Side-chain changes in a nanobody designed against an MRP-126-like protein

Target, the MRP-126-like protein of Gouania willdenowi: MSELMTALETVMKVYDEYAAKDEQTGTLTKTEAKQLMQEQLSERFEGTEDEGKVDQIFEEFDCDSNGEINFGEFGWLVCSILHAIHKKCPA

Starting nanobody, numbered sequentially rather than by an antibody scheme: EVQLVESGGGLVQAGGSLGLSCSASGLRPLSAIMGWYRQAPGKQREFVARIDILFQTDYADTVKGRFTISRDNAKNTVYLQMNSLKPEDTAVYYCSSEDFLGNDYWGQGTLVTVSS

The two are predicted to dock like this:
Amino acid sequence: MSELMTALETVMKVYDEYAAKDEQTGTLTKTEAKQLMQEQLSERFEGTEDEGKVDQIFEEFDCDSNGEINFGEFGWLVCSILHAIHKKCPA
Amino acid sequence: EVQLVESGGGLVQAGGSLGLSCSASGLRPLSAIMGWYRQAPGKQREFVARIDILFQTDYADTVKGRFTISRDNAKNTVYLQMNSLKPEDTAVYYCSSEDFLGNDYWGQGTLVTVSS
Repeated sequence: MSELMTALETVMKVYDEYAAKDEQTGTLTKTEAKQLMQEQLSERFEGTEDEGKVDQIFEEFDCDSNGEINFGEFGWLVCSILHAIHKKCPA
Repeated sequence: EVQLVESGGGLVQAGGSLGLSCSASGLRPLSAIMGWYRQAPGKQREFVARIDILFQTDYADTVKGRFTISRDNAKNTVYLQMNSLKPEDTAVYYCSSEDFLGNDYWGQGTLVTVSS
């Protein structure tokens, strides 16, 4: 399996793992999304563990304001993070 | 479409402070990298500061330690706090947005004049 396919499958598995913690299928609650961000994105939040920043990220990507993030919204978040990382990397 | 509106510009004495705001609207305005640029008369537009969706910041060397960029996503607003202002900071300041799809958005600019 290619490195790119492995990365894409990992993104999917991470989402599904956190979304599976609730009684409803297929979406991240606010609590699950905060846990995902804090546990999986901690390098970017190193030294702060700032719940206020995590809340602000969640609210930006909860497009329909239903208190949950579906997989498409998570994909938008992932792409936005990749864009930010790519802009900081030397050529 | 993202729209950006700057405010807070004005006249200030050298050594003083001034805070700029950039109000953003449109679809997911703050999912993008937000920034401030400035253009003095007769000069090219230059980078001042930027902040990404993970709150990571970057500054031009000429403003490091004096300027602070921040964002408040609940208010759809990006800020530039400018301290220890110098006459060389006199410029029109532009708010910018760059998303992962390659779209660039710019505000109309706000004039900052620093008198000696």

The site comprised a helical target surface and the loop residues Phe45 and Glu46. Nonpolar residues, including Phe61, Trp76 and Ile81, lay among the charged Arg44, Lys53, Glu60 and Lys87. All structures and binding changes here were computed, not observed.

1. Following Pro29Ile/Ser31Pro/Asp52Asn, the complex was predicted to be more stable than the starting one. In CDR1, Pro31 gave up serine's hydrogen bonds to target Glu60 and Trp76 but packed against both and Phe61, plausibly suiting this aromatic patch. Ile29 made no lasting contact, and Asn52 in CDR2 lost the salt bridge to target Arg44, while binder Arg28 gained one to target Glu60. The changes were carried forward together as the current lead.

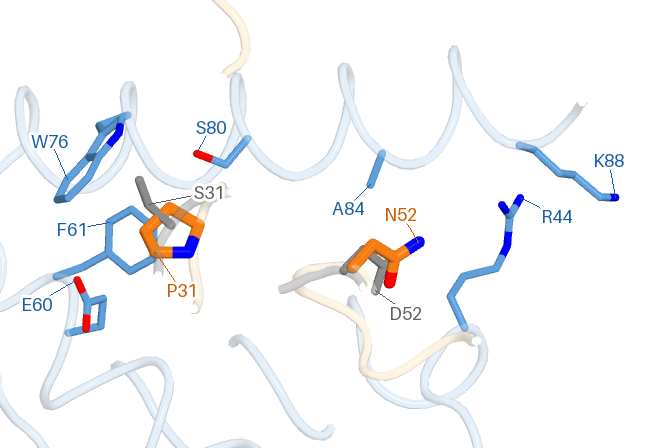
Ser31Pro and Asp52Asn near target Arg44, Glu60, Phe61 and Trp76, with old side chains gray, new ones orange and target residues blue. The close-ups each come from a single predicted structure, whose polar contacts are dashed; the text goes by what most predictions agree on, which may be fewer bonds.

2. The Pro31Arg/Arg50Ser/Ile53Val variant was a far weaker predicted binder than the current lead. It could not be placed reliably. Pro31 and CDR2's Ile53 had shared target Phe61, and Arg50 had hydrogen-bonded to the target Lys88 backbone. A long, charged arginine and a shorter valine may have fitted poorly around Phe61.

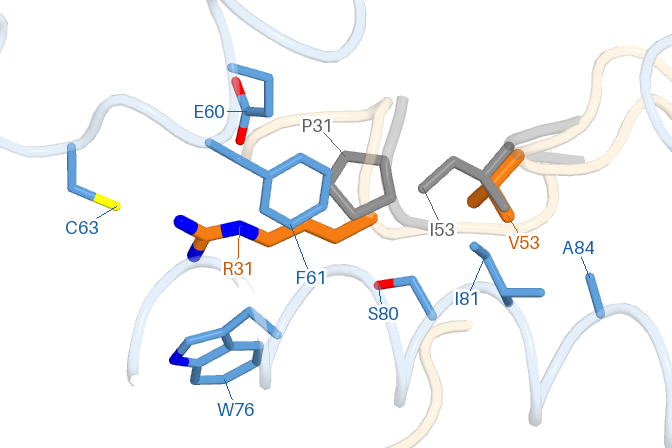
Ile53Val and Pro31Arg near target Phe61, Trp76, Ser80 and Ile81.

3. The binder with Phe55Asn/Phe100Gln was expected to bind less avidly than the current lead. In CDR2, Phe55 had rested on target Lys53, Gln56 and Ile57, whereas Asn55 only grazed Glu46 and Lys53. In CDR3, Gln100 traded packing on target Trp76, Cys79 and His83 for a hydrogen bond to Ser80, probably too little compensation for the lost aromatic surface.

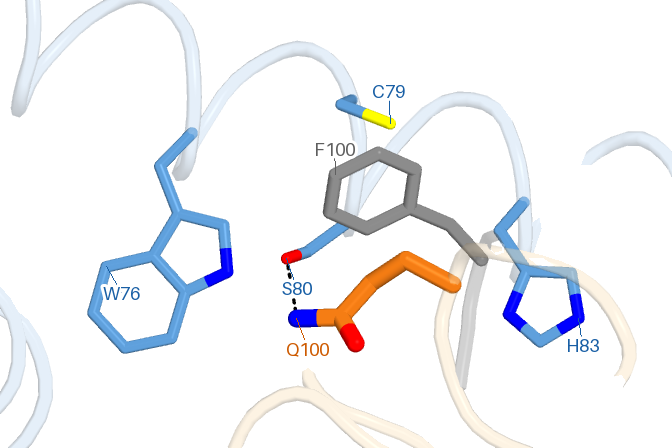
Phe100Gln near target Trp76, Cys79, Ser80 and His83.

4. With Leu54Lys/Phe55Thr/Asp99Glu, the modelled grip was much worse. No dependable binding arrangement emerged. CDR2's Leu54 had packed against target Phe45 and Ile81, an unlikely home for a charge, and threonine offered less surface than Phe55. CDR3's Asp99 had only brushed target His83.

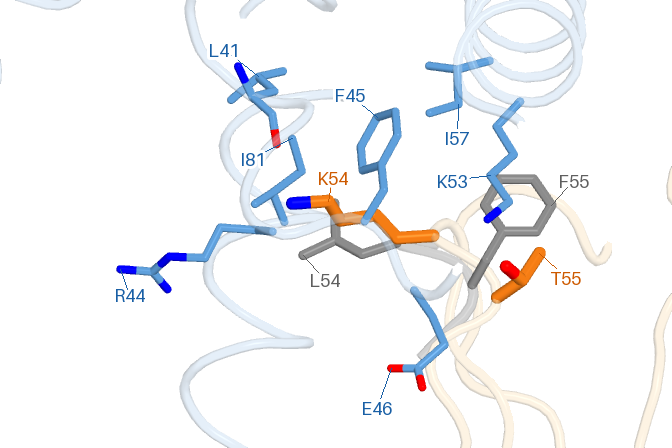
Leu54Lys and Phe55Thr, overlaid on the current lead's pose, near target Phe45, Lys53, Ile57 and Ile81.

5. Following Ile53Trp/Phe100Ile, predicted stability fell sharply. The binder's position was left uncertain. Tryptophan may have been too bulky for Ile53's place among target Phe61, Ser80 and Ile81, and isoleucine lacked the ring that Phe100 had set against target Trp76 and His83.

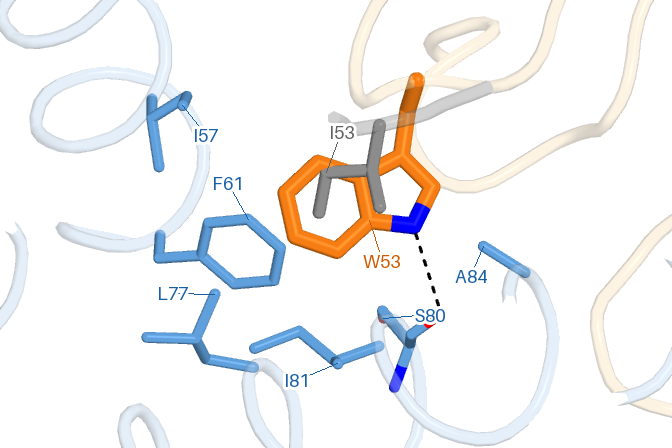
Ile53Trp near target Phe61, Leu77, Ser80 and Ile81.

6. The Arg50Trp/Leu54Trp variant was computed to be a weaker binder than the current lead. Trp50 still touched target Pro90 but lost the hydrogen bond to Lys88. Trp54 reached beyond target Phe45 and Ile81 to residues including Met37, Leu41 and Leu77, but lost leucine's backbone hydrogen bond with Glu46. The binder shifted, and its Arg28 salt bridge to target Glu60 broke, suggesting that deeper packing came at a cost elsewhere.

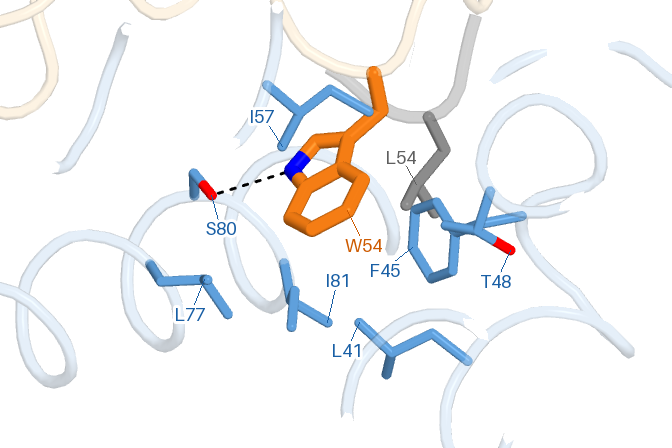
Leu54Trp near target Leu41, Phe45, Leu77 and Ile81.

7. The binder with Arg28His/Leu54Asn/Phe55Met was predicted to bind far less avidly. No trustworthy complex was obtained. Mostly neutral histidine was unlikely to replace Arg28's salt bridge to target Glu60, asparagine put a polar group where Leu54 had met target Phe45, and methionine removed the Phe55 ring.

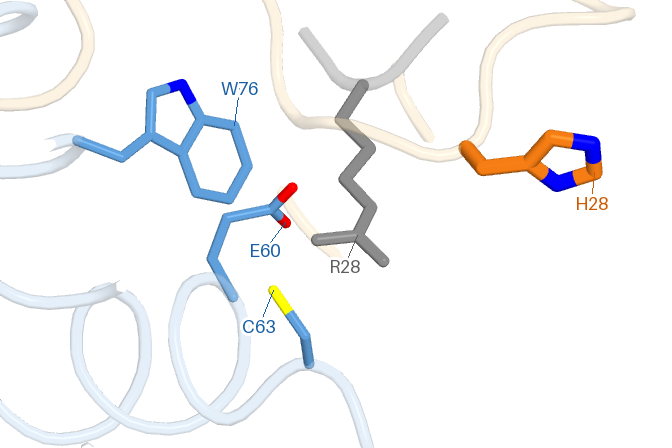
Arg28His, overlaid on the current lead's pose, near target Glu60, Cys63 and Trp76.

8. With Arg28Tyr/Asp58Thr, the computed grip was much poorer. The binder found no convincing orientation. CDR2's Asp58 had only skimmed target Lys88 and Pro90, so losing Arg28's charge pairing with target Glu60 seemed the likelier cause.

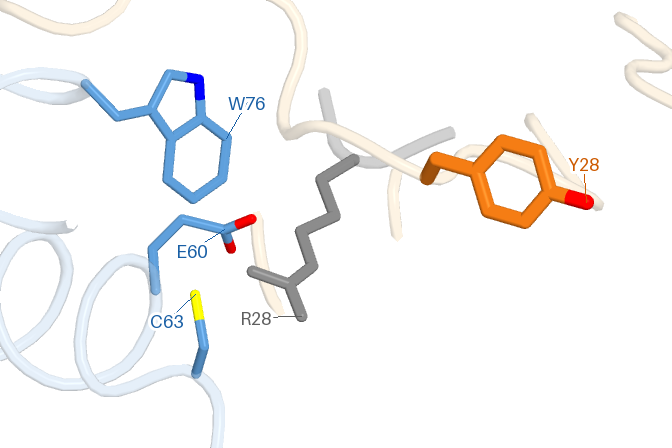
Arg28Tyr, overlaid on the current lead's pose, near target Glu60, Cys63 and Trp76.

9. Following Leu54Val/Phe55Arg, the modelled complex was far less stable. Its geometry was too uncertain to read. Valine may have fallen short of target Phe45 and Ile81, while arginine brought a like charge to where Phe55 had met target Lys53.

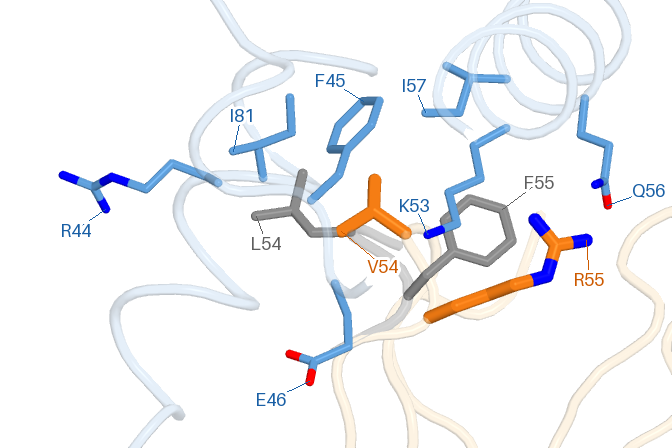
Leu54Val and Phe55Arg, overlaid on the current lead's pose, near target Phe45, Lys53 and Ile81.

10. The Arg28Gly/Phe55Gly variant was a much weaker predicted binder. It could not be positioned with confidence. Glycine removed the side chains that had engaged target Glu60 and the Lys53, Gln56 and Ile57 patch, and may also have loosened both binder loops.

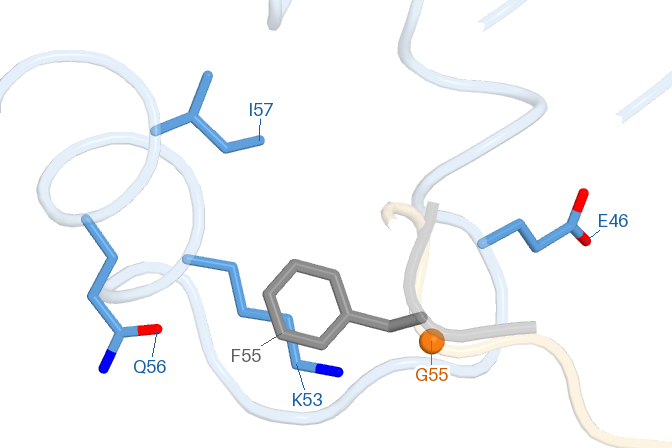
Phe55Gly near target Lys53, Gln56 and Ile57.

11. The binder with Ala32Asn/Glu98Asp was expected to bind more avidly than the current lead. CDR1 position 32 had no persistent target contact before or after. In CDR3, the shorter Asp98 kept the salt bridge to target Lys87, packed less, and hydrogen-bonded to His83 through a backbone contact. Binder Ile33 gained packing on target Ala84, perhaps reflecting a closer fit. This variant became the current lead.

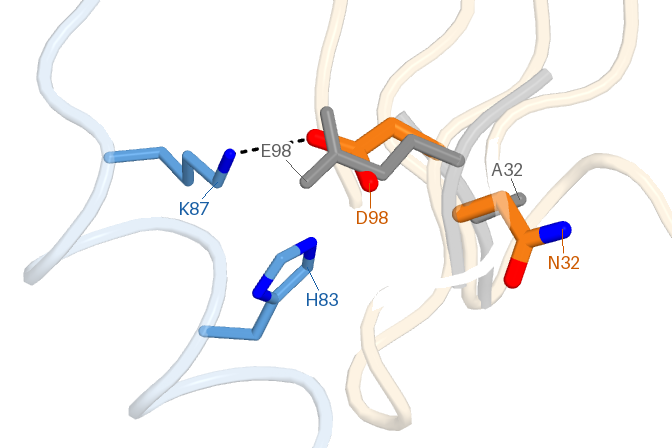
Glu98Asp and Ala32Asn, with target His83 and Lys87.

12. With Leu30Phe/Phe55Met/Asp58Tyr, the predicted grip was far worse than the current lead's. In CDR1, Phe30 exchanged leucine's contact with target Gln56 for Phe61, while neighbouring Pro31 lost target Glu60 and Phe61, possibly through crowding. Met55 kept target Lys53 but lost Ile57. Previously without steady contacts, position 58 now reached target Lys88 and Cys89.

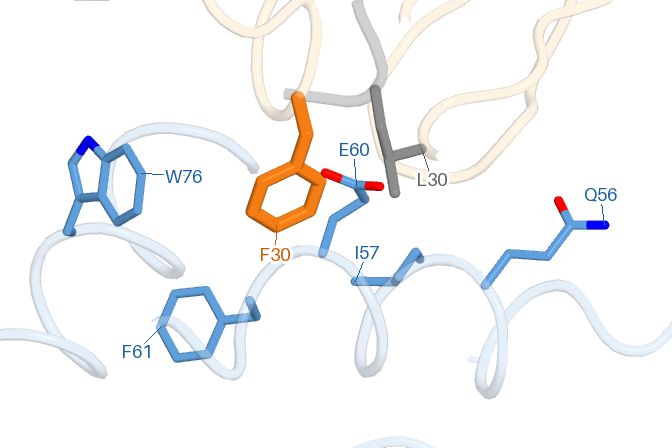
Leu30Phe near target Gln56, Ile57, Glu60 and Phe61.

13. Following Asp58Ser/Tyr59Trp/Asp99Tyr, computed stability dropped steeply. Ser58 newly touched target Cys89, CDR2 position 59 stayed clear, and Tyr99 hydrogen-bonded to target Trp76 instead of His83. Binder Pro31 lost target Phe61 and binder Phe55 lost target Ile57, which may have outweighed the new contacts.

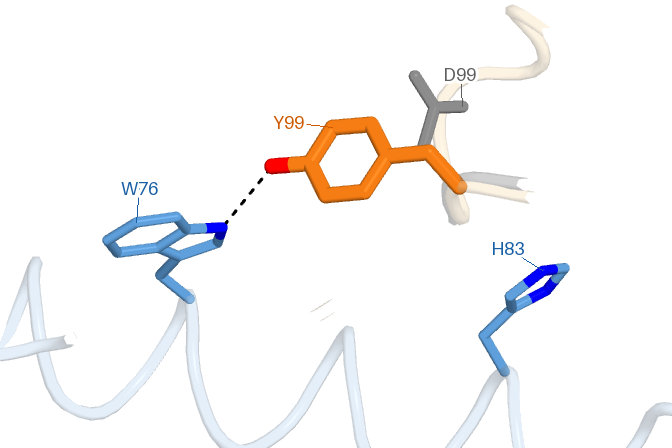
Asp99Tyr with target Trp76 and His83.

14. The Pro31Thr/Tyr59Leu variant was modelled as a far weaker binder. Thr31 kept target Phe61 and Trp76, lost Glu60 and gained a backbone hydrogen bond to Ser80. Position 59 remained out of contact. Proline's rigidity may have been missed, but the contacts did not explain so large a fall.

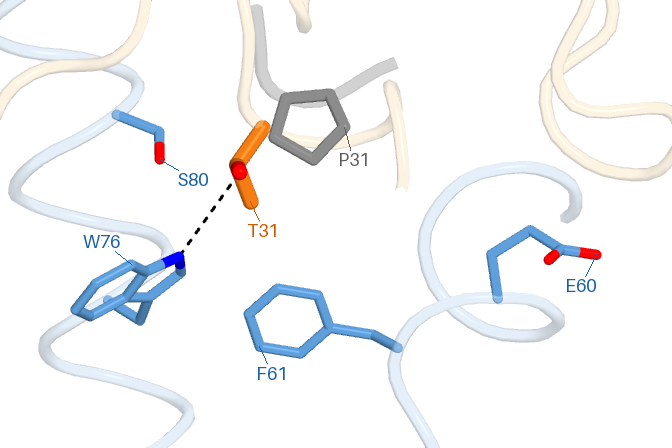
Pro31Thr near target Glu60, Phe61, Trp76 and Ser80.

15. The binder with Ile33Pro/Asp98Asn was predicted to bind less avidly than the current lead. In CDR1, Pro33 kept target His83 but lost Ala84 and Lys87. Neutral Asn98 hydrogen-bonded to target His83 but lost the Lys87 salt bridge. Both changes thus withdrew from that lysine, a plausible reason for the decline.

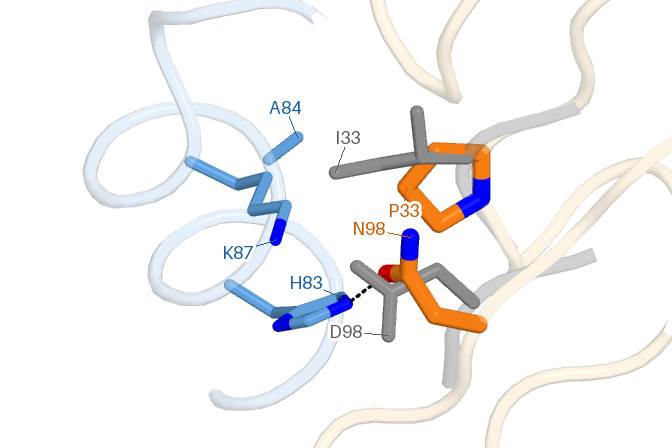
Asp98Asn and Ile33Pro near target His83, Ala84 and Lys87.

16. With Arg50Glu/Phe55Trp, the computed grip was better than the current lead's. Arg50 had only grazed target Lys87 and Lys88, whereas Glu50 formed a salt bridge with Lys87, probably turning repulsion into attraction. Trp55 kept target Lys53 and Ile57, and its larger ring system also covered target Gln56. Their separate contributions were unknown, and both were kept.

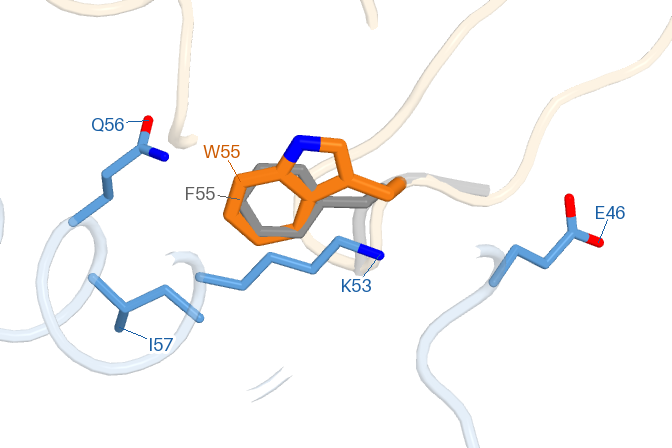
Phe55Trp near target Lys53, Gln56 and Ile57.

Variant 16 was the best overall, carrying Pro29Ile/Ser31Pro/Ala32Asn/Arg50Glu/Asp52Asn/Phe55Trp/Glu98Asp. It was predicted to bind far better than the start, with moderate confidence in its interface.

Final sequence: EVQLVESGGGLVQAGGSLGLSCSASGLRILPNIMGWYRQAPGKQREFVAEINILWQTDYADTVKGRFTISRDNAKNTVYLQMNSLKPEDTAVYYCSSDDFLGNDYWGQGTLVTVSS

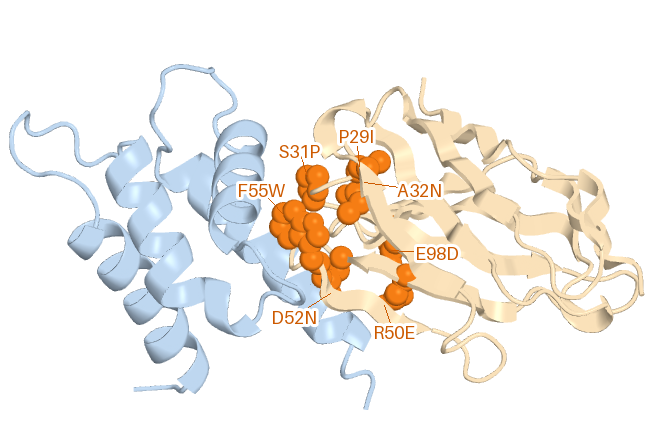
The whole final complex, with the target pale blue, the binder pale orange and side chains that differ from the start as orange spheres.

No change was tried alone, so the preferences at each position remained inferences. The predictions favored a nonpolar core: binder Pro31 on target Phe61 and Trp76, binder Ile53 and Leu54 around target Ile81, and binder Leu30 and Ile33 at either side. They also favored aromatic rings, with binder Trp55 across target Lys53, Gln56 and Ile57, and binder Phe100 against target Trp76 and His83. Around these they favored complementary charges, with binder Arg28 facing target Glu60, and binder Glu50 and Asp98 facing target Lys87.

The predictions disfavored variants that resized binder positions 30, 53 or 54, put charge into the core, replaced Pro31, removed the rings at 55 or 100, or neutralized 28 or 98. Extra contacts appeared not to help when existing packing or salt bridges were lost.